User: A glycine flanked by two prolines marks the site where a 94-residue minibinder meets its target, a surface antigen domain-containing protein from Hyphomicrobiales.

Target: MDDEDRRRAYEAQMAALETGRSGAPVSWRNPDSGRYGTIVPGPAYDQGGHNCRQFTHTIYIDGTPQTARGTACRNPDGSWTPVG

Starting binder: SLENKVDDVMYEMGLVISQYLSSNPKIDEEEVKEIFEDFYGDMKEKAKKVKSLKEVFEGDKTEEFYKKLKKVLSDKAVKEIKNKGISSINKLEQ

Predicted starting complex, target first:
């Protein structure tokens, strides 16, 4: 992925985590590279007083999907940090 | 809670639906999202009335959901979505 891919993917991921309903995809696309992806946010839960969410990010490179699952927790400043 | 388990099932079903949306740009994404959100609301309401996750996903609202999806997606897609839902329910009820 190039820097533009990463920027568009990050914006979609933050939107999905902040406002997305569990199972509802948020897509991004880089028309210059032809790469695109979809973030599907998961259920929210509390961990150590933090609001956390599962998510799945699928990236399509030359029509081939690559999938990663993760968890992110919401920071006090409104940002989301991936956790382990 | 039963409502939280509904969220887990809907997440897994949504992952399969999302794959089909991504692979076929001719699919009306907004129609699929509307069908998904209506079903989601129905399942959350039913979760308040029944005692098991299997019972939540049994009945006419679930059959309506699959019928609506068949019109927009395909029989193959709906079978995969249904199987994913069943698998998710079974795992959560252990």
């Amino acid at each position: 992925m190039d820097d533009e891919d990463r920027r568009r993917a990050y914006e979609a991921q933050m939107a999905a985590l902040e406002t997305g309903r569990s199972g509802a995809p948020v897509s991004w696309r880089n028309p210059d590279s032809g790469r695109y992806g979809t973030i599907v946010p998961g259920p929210a839960y509390d961990q150590g007083g933090h609001n956390c969410r599962q998510f799945t990010h699928t990236i399509y490179i030359d029509g081939t999907p690559q999938t990663a699952r993760g968890t992110a927790c919401r920071n006090p400043d409104g940002s989301w940090t991936p956790v382990g | 809670s039963l409502e939280n388990k509904v969220d887990d099932v809907m997440y897994e079903m949504g992952l399969v639906i999302s794959q089909y949306l991504s692979s076929n740009p001719k699919i009306d994404e907004e129609e699929v999202k509307e069908i998904f959100e209506d079903f989601y609301g129905d399942m959350k309401e039913k979760a308040k009335k029944v005692k098991s996750l299997k019972e939540v996903f049994e009945g006419d609202k679930t059959e309506e959901f699959y019928k609506k999806l068949k019109k927009v997606l395909s029989d193959k897609a709906v079978k995969e979505i249904k199987n994913k839902g069943i698998s998710s329910i079974n795992k959560l009820e252990q």

How should I read the variants?

Reply: All structures and outcomes here are computed, so treat them as plausible predictions that no measurement has checked. Each variant is made from the best design so far, the incumbent, and compared with it.

User: Take L to T at position 15, in the binder's first helix, where leucine rests against target V40 and T56. Would this variant bind more weakly than the incumbent, or more strongly?

Reply: Probably neither; the predictions are roughly equal. Threonine keeps the contact with V40 and loses T56, which suggests that this residue's contact with T56 matters little. L15 stays.

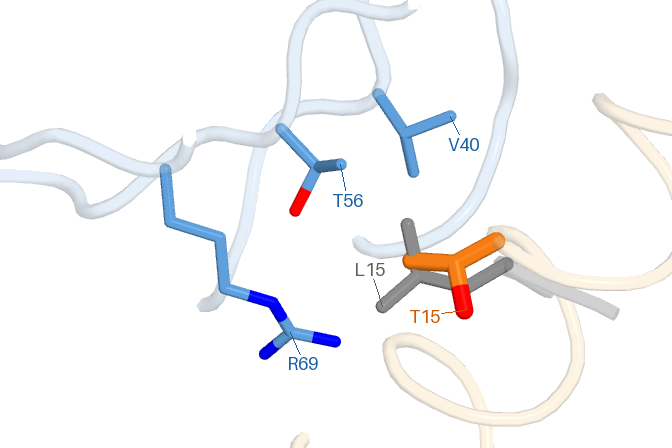
L to T at position 15, with the old side chain gray, the new one orange, and target V40, T56 and R69 blue. In every panel, a dashed line is a polar contact in that particular model; the text follows the consensus of the predictions, so the two can differ.

User: Binder Y11, in the same helix, lies across target V40, P41, G42, P43, Q54 and F55, and hydrogen-bonds to the backbone and side chain of T56. How does Y to F at position 11 alter recognition?

Reply: Predicted recognition worsens, and the variant has no reliable placement on the target. Phenylalanine keeps the ring but lacks the hydroxyl, so losing the hydrogen bonds is the likely cost.

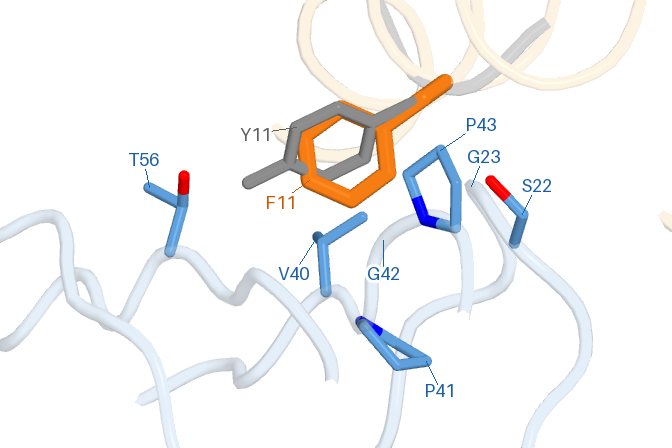
Y to F at position 11, overlaid on the incumbent's pose, with target V40, P41, G42, P43 and T56.

User: Binder E80, in the fifth helix, makes no lasting contact with the target. Does E to D at position 80 enhance binding?

Reply: No, predicted binding is unaltered. Aspartate makes no lasting contact either, and shortening an acidic side chain away from the interface presumably changes little.

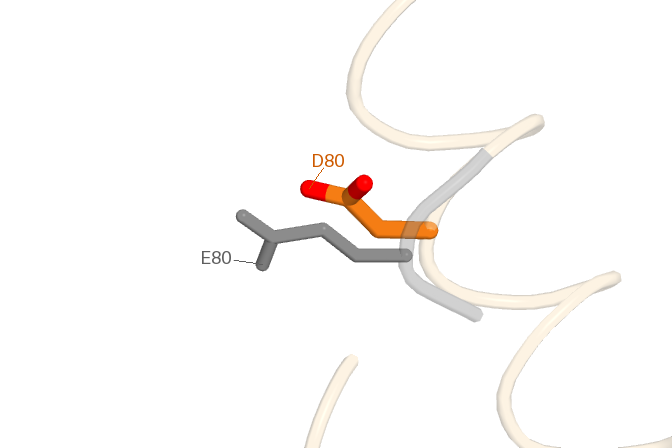
E to D at position 80, with no target residue near enough to draw.

User: Binder S18, in the first helix, sits against target P25. Would S to K at position 18 make a stronger or a weaker candidate?

Reply: Far weaker, the prediction suggests, and no dependable bound arrangement emerges. A long, charged lysine probably cannot fit where the small serine meets the proline ring.

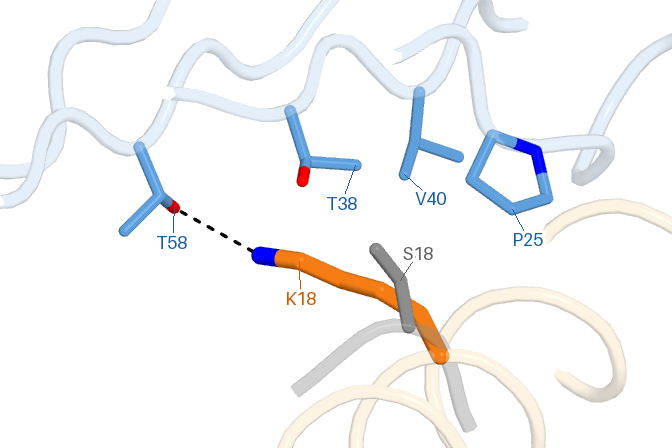
S to K at position 18, with target P25, T38, V40 and T58.

User: Binder E12, also in the first helix, forms a salt bridge with target R69. Would E to Y at position 12 weaken binding or strengthen it?

Reply: Probably neither; modelled binding is about the same. Tyrosine gives up the salt bridge and finds no steady partner, so that charge pair appears dispensable. E12 stays.

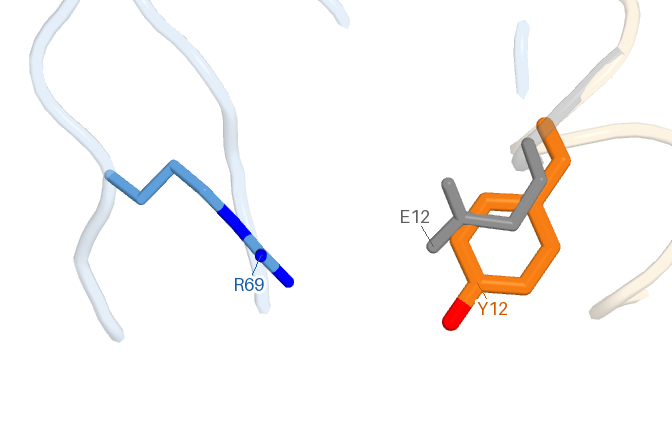
E to Y at position 12, with target R69.

User: How does L to V at position 15 alter recognition, given the leucine's contacts with target V40 and T56?

Reply: Recognition is predicted to be unchanged. Valine still reaches both residues. Together with the threonine result, this suggests that the position tolerates smaller, branched side chains without benefiting from them.

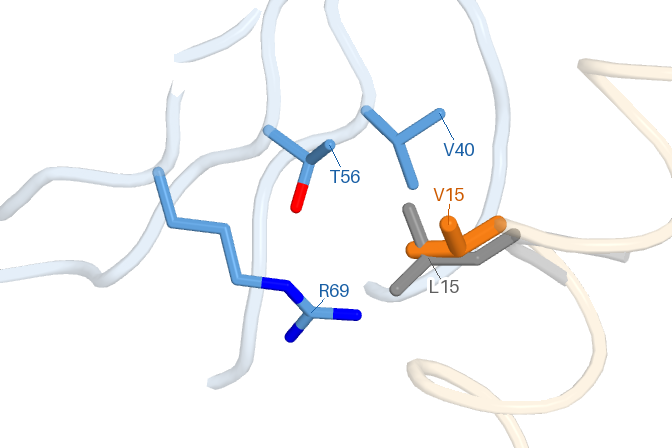
L to V at position 15, with target V40, T56 and R69.

User: Binder D8, in the first helix, only grazes target P43. Does D to F at position 8 enhance binding?

Reply: No, computed binding stays about level. Phenylalanine does settle against P43, as aromatic rings often do with proline, and the contacts don't explain why this brings no gain. D8 stays.

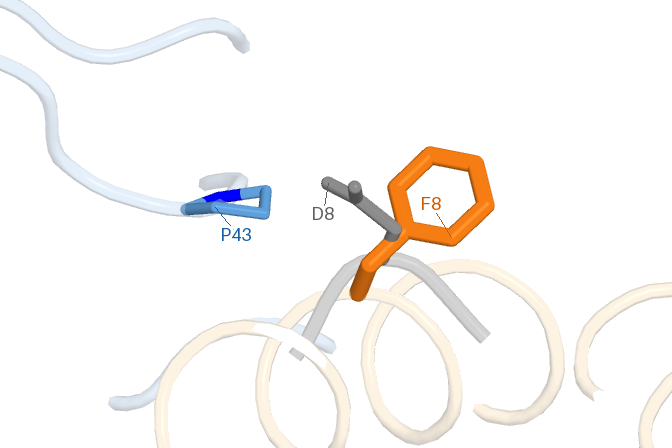
D to F at position 8, with target P43.

User: Y to M at position 11 replaces the ring that covers target V40 through P43 and the hydroxyl that bonds to T56. Is that a stronger or a weaker candidate?

Reply: Much weaker, by prediction, with no trustworthy position on the target. Methionine is hydrophobic but flexible. It fares worse than phenylalanine, suggesting that the flat ring matters as well as the hydroxyl.

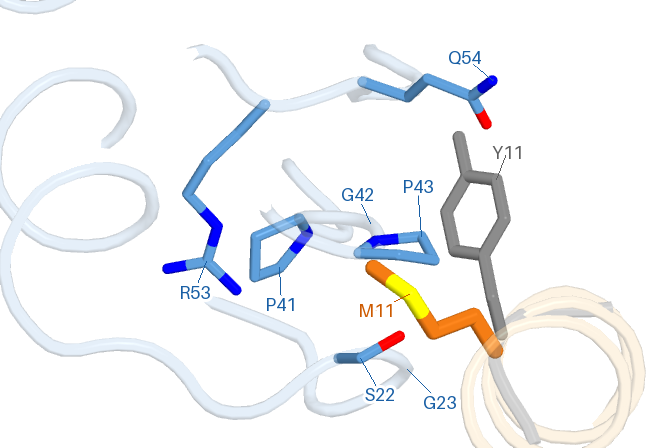
Y to M at position 11, overlaid on the incumbent's pose, with target P41, G42, P43 and Q54.

User: Binder E37, in the second helix, brushes target R21. Would the variant with E to H at position 37 bind more weakly or more strongly?

Reply: Most likely neither; the two are predicted to be comparable. Histidine leans against R21 and forms a hydrogen bond with it involving the backbone. Losing a negative charge near arginine may offset those gains. E37 stays.

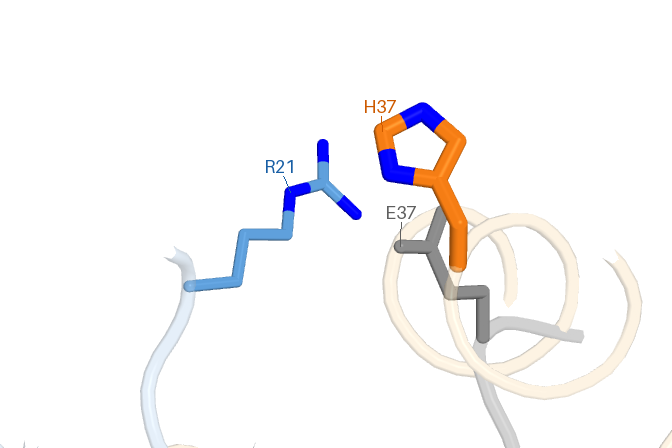
E to H at position 37, with target R21.

User: Binder F36, in the second helix, presses against G23 in a target loop. How does F to Y at position 36 alter recognition?

Reply: Recognition worsens in the prediction, and the binder's placement becomes uncertain. Tyrosine adds only a hydroxyl, so there may be no room for extra bulk against this loop, or no partner for a polar group.

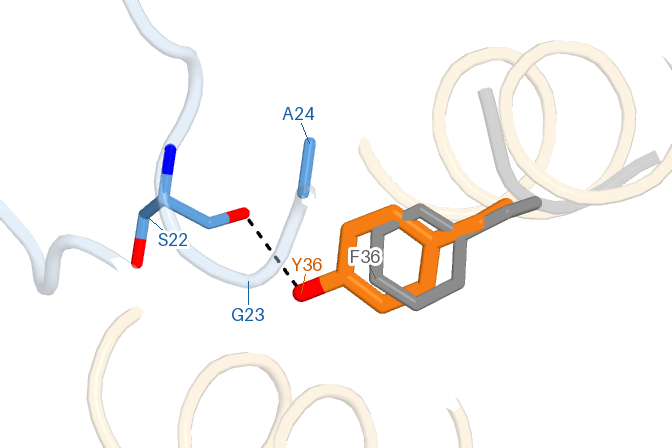
F to Y at position 36, with target S22, G23 and A24.

User: Does Y to V at position 11 enhance binding, with valine replacing the tyrosine that spans target V40 through P43 and reaches T56?

Reply: No, it sharply reduces predicted binding, and no convincing complex emerges. Valine is probably too short to cover that stretch, and its side chain cannot form hydrogen bonds.

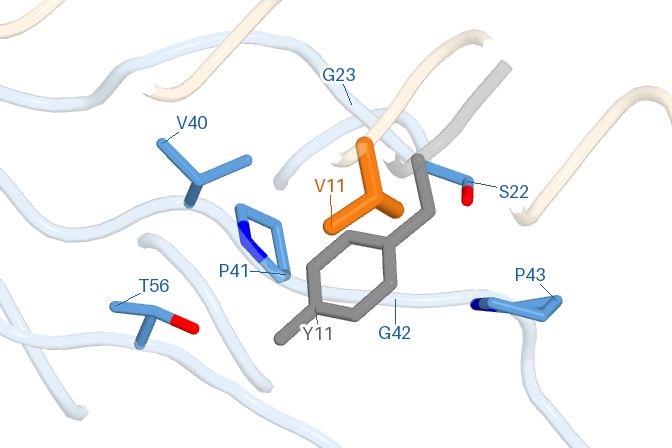
Y to V at position 11, with target V40, P41, G42, P43 and T56.

User: Y to S at position 11 keeps a hydroxyl, the group that tyrosine offers to target T56. Would this be a stronger or a weaker candidate?

Reply: Far weaker, it seems, again without a well-defined predicted fit. Serine's hydroxyl presumably sits too near the helix to reach T56. Tyrosine's ring appears both to cover the surface and to position the hydroxyl.

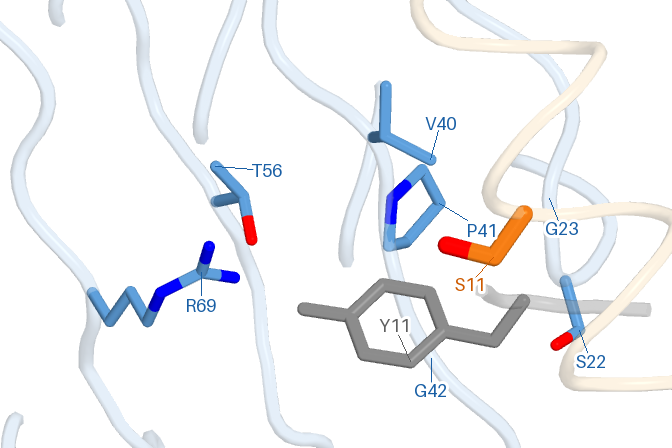
Y to S at position 11, with target V40, P41, G42 and T56.

User: Binder G14, in the first helix, makes glancing contact with target G23. Would G to R at position 14 weaken binding or strengthen it?

Reply: It is expected to weaken binding greatly, and the variant cannot be placed with confidence. Glycine probably lets the helix approach the target loop closely, leaving no space for arginine. The starting design remains the incumbent.

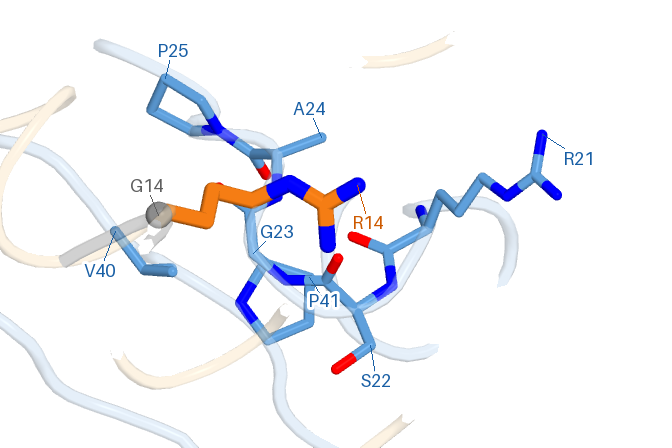
G to R at position 14, overlaid on the incumbent's pose, with target R21 through P25, V40 and P41.

User: Binder G41, in the second helix, hardly reaches target R21. How does G to D at position 41 alter recognition?

Reply: Predicted recognition improves greatly, and this variant becomes the incumbent. D41 forms a salt bridge with R21, the likely source of the gain, though replacing a flexible glycine may also steady the helix. Elsewhere, binder S22 gains a hydrogen bond to target Y60, while binder S18 loses its contact with target P25.

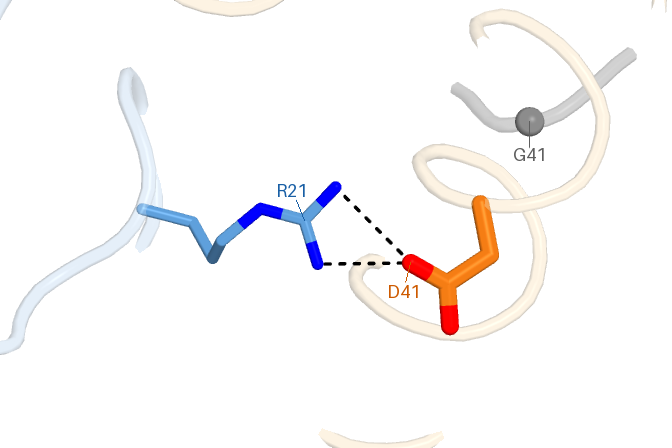
G to D at position 41, with target R21.

User: With D41 carried forward, does G to I at position 14, where the glycine skims target G23, enhance binding?

Reply: No, modelled binding falls steeply, with no reliable bound arrangement. A hydrophobic side chain fares as badly here as a charged one, which points to size as the problem. A residue that makes little contact can still matter by leaving room.

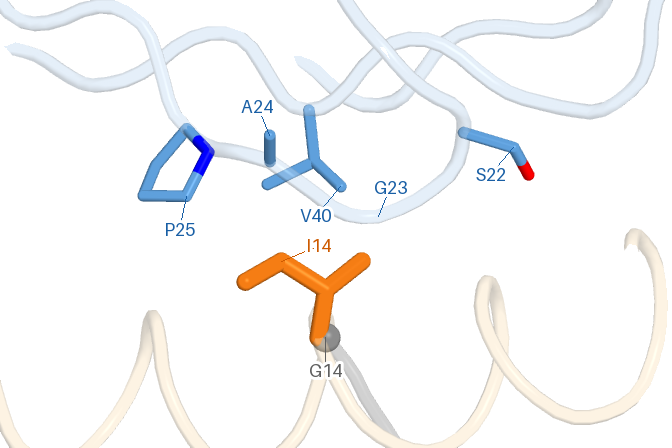
G to I at position 14, overlaid on the incumbent's pose, with target S22 through P25 and V40.

User: In the incumbent's first helix, binder S22 hydrogen-bonds to target T38 and Y60 and rests against Y60. Would S to I at position 22 make a stronger or a weaker candidate?

Reply: Stronger, the prediction suggests, so I22 joins D41 in the incumbent. Isoleucine gives up serine's hydrogen bonds and nestles against target T58 and Y60. A threonine methyl group and a tyrosine ring offer nonpolar surface, which probably suits the larger, hydrophobic side chain. Elsewhere, binder D7 gains packing against target S22, and binder E37 gains a salt bridge with target R21 and a contact with target A24.

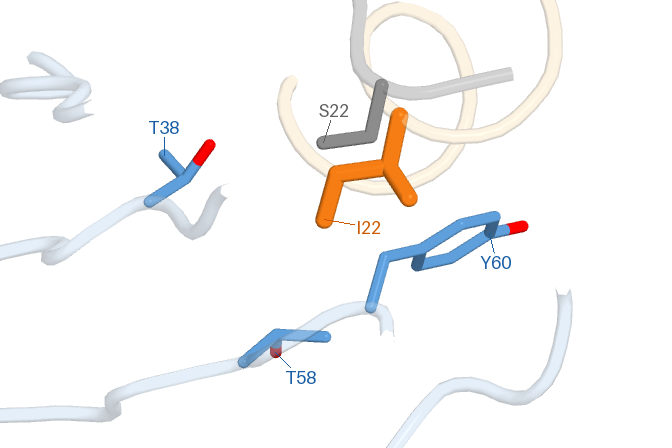
S to I at position 22, with target T38, T58 and Y60.

User: Binder F36 now touches target G23 and A24. Would the variant with F to V at position 36 bind more weakly than the incumbent, or more strongly?

Reply: More strongly, by prediction, and the edit is kept. Valine sits against target A24 and P25. Since the larger tyrosine does worse than phenylalanine, a compact nonpolar side chain probably fits this loop better.

Elsewhere, binder Y11 picks up a contact with target F55. Binder E29 trades its hydrogen bond to target S27 for packing against it, and gains a salt bridge with target R29. Binder E37 loses its contact with target A24.

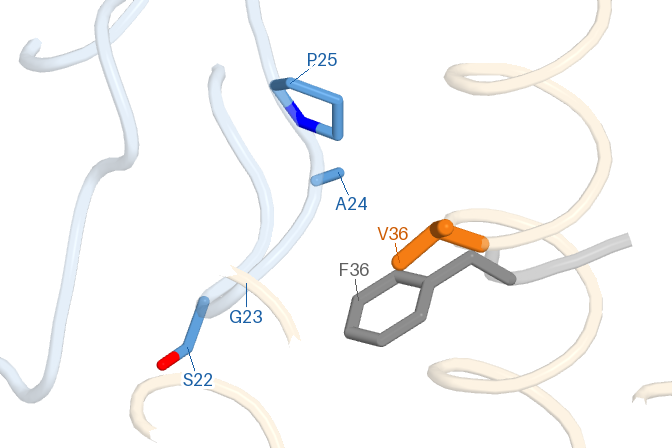
F to V at position 36, with target S22, G23, A24 and P25.

User: Which design is best overall?

Reply: The one combining G to D at position 41, S to I at position 22 and F to V at position 36. It ranks far above the start, and its interface is predicted with confidence.

Its sequence: SLENKVDDVMYEMGLVISQYLISNPKIDEEEVKEIVEDFYDDMKEKAKKVKSLKEVFEGDKTEEFYKKLKKVLSDKAVKEIKNKGISSINKLEQ

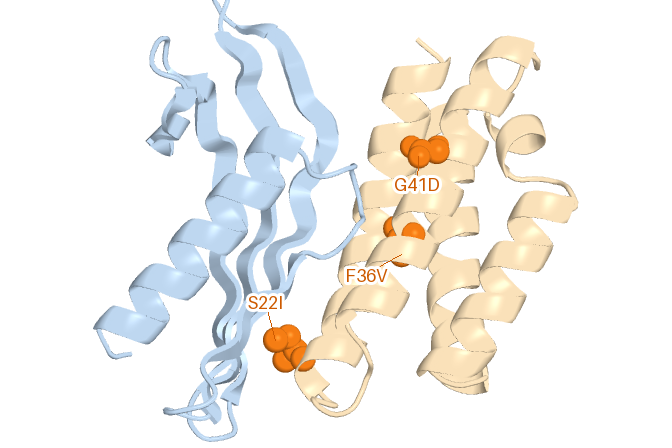
The final complex, with the target pale blue, the binder pale orange, and side chains that differ from the start as orange spheres.

User: What does this target want from a binder?

Reply: On the binder's first helix, the predictions favor tyrosine at position 11, with its ring over target V40 through P43 and its hydroxyl at T56. They favor glycine at position 14, a small residue such as serine at 18, and a hydrophobic one such as isoleucine at 22, facing target T58 and Y60. Position 15 accepts leucine, valine or threonine.

On the second helix, they favor a compact nonpolar side chain at position 36 and an acidic one at 41. There D41 pairs with target R21, which binder E37 and Y40 also contact.

They disfavor replacing Y11, even with phenylalanine, and putting bulky residues at position 14, lysine at 18 or tyrosine at 36, all near the target loop from R21 to P25. The edits at binder positions 8, 12, 37 and 80 make little difference, even where a contact appears or disappears, so a new contact alone does not promise stronger predicted binding.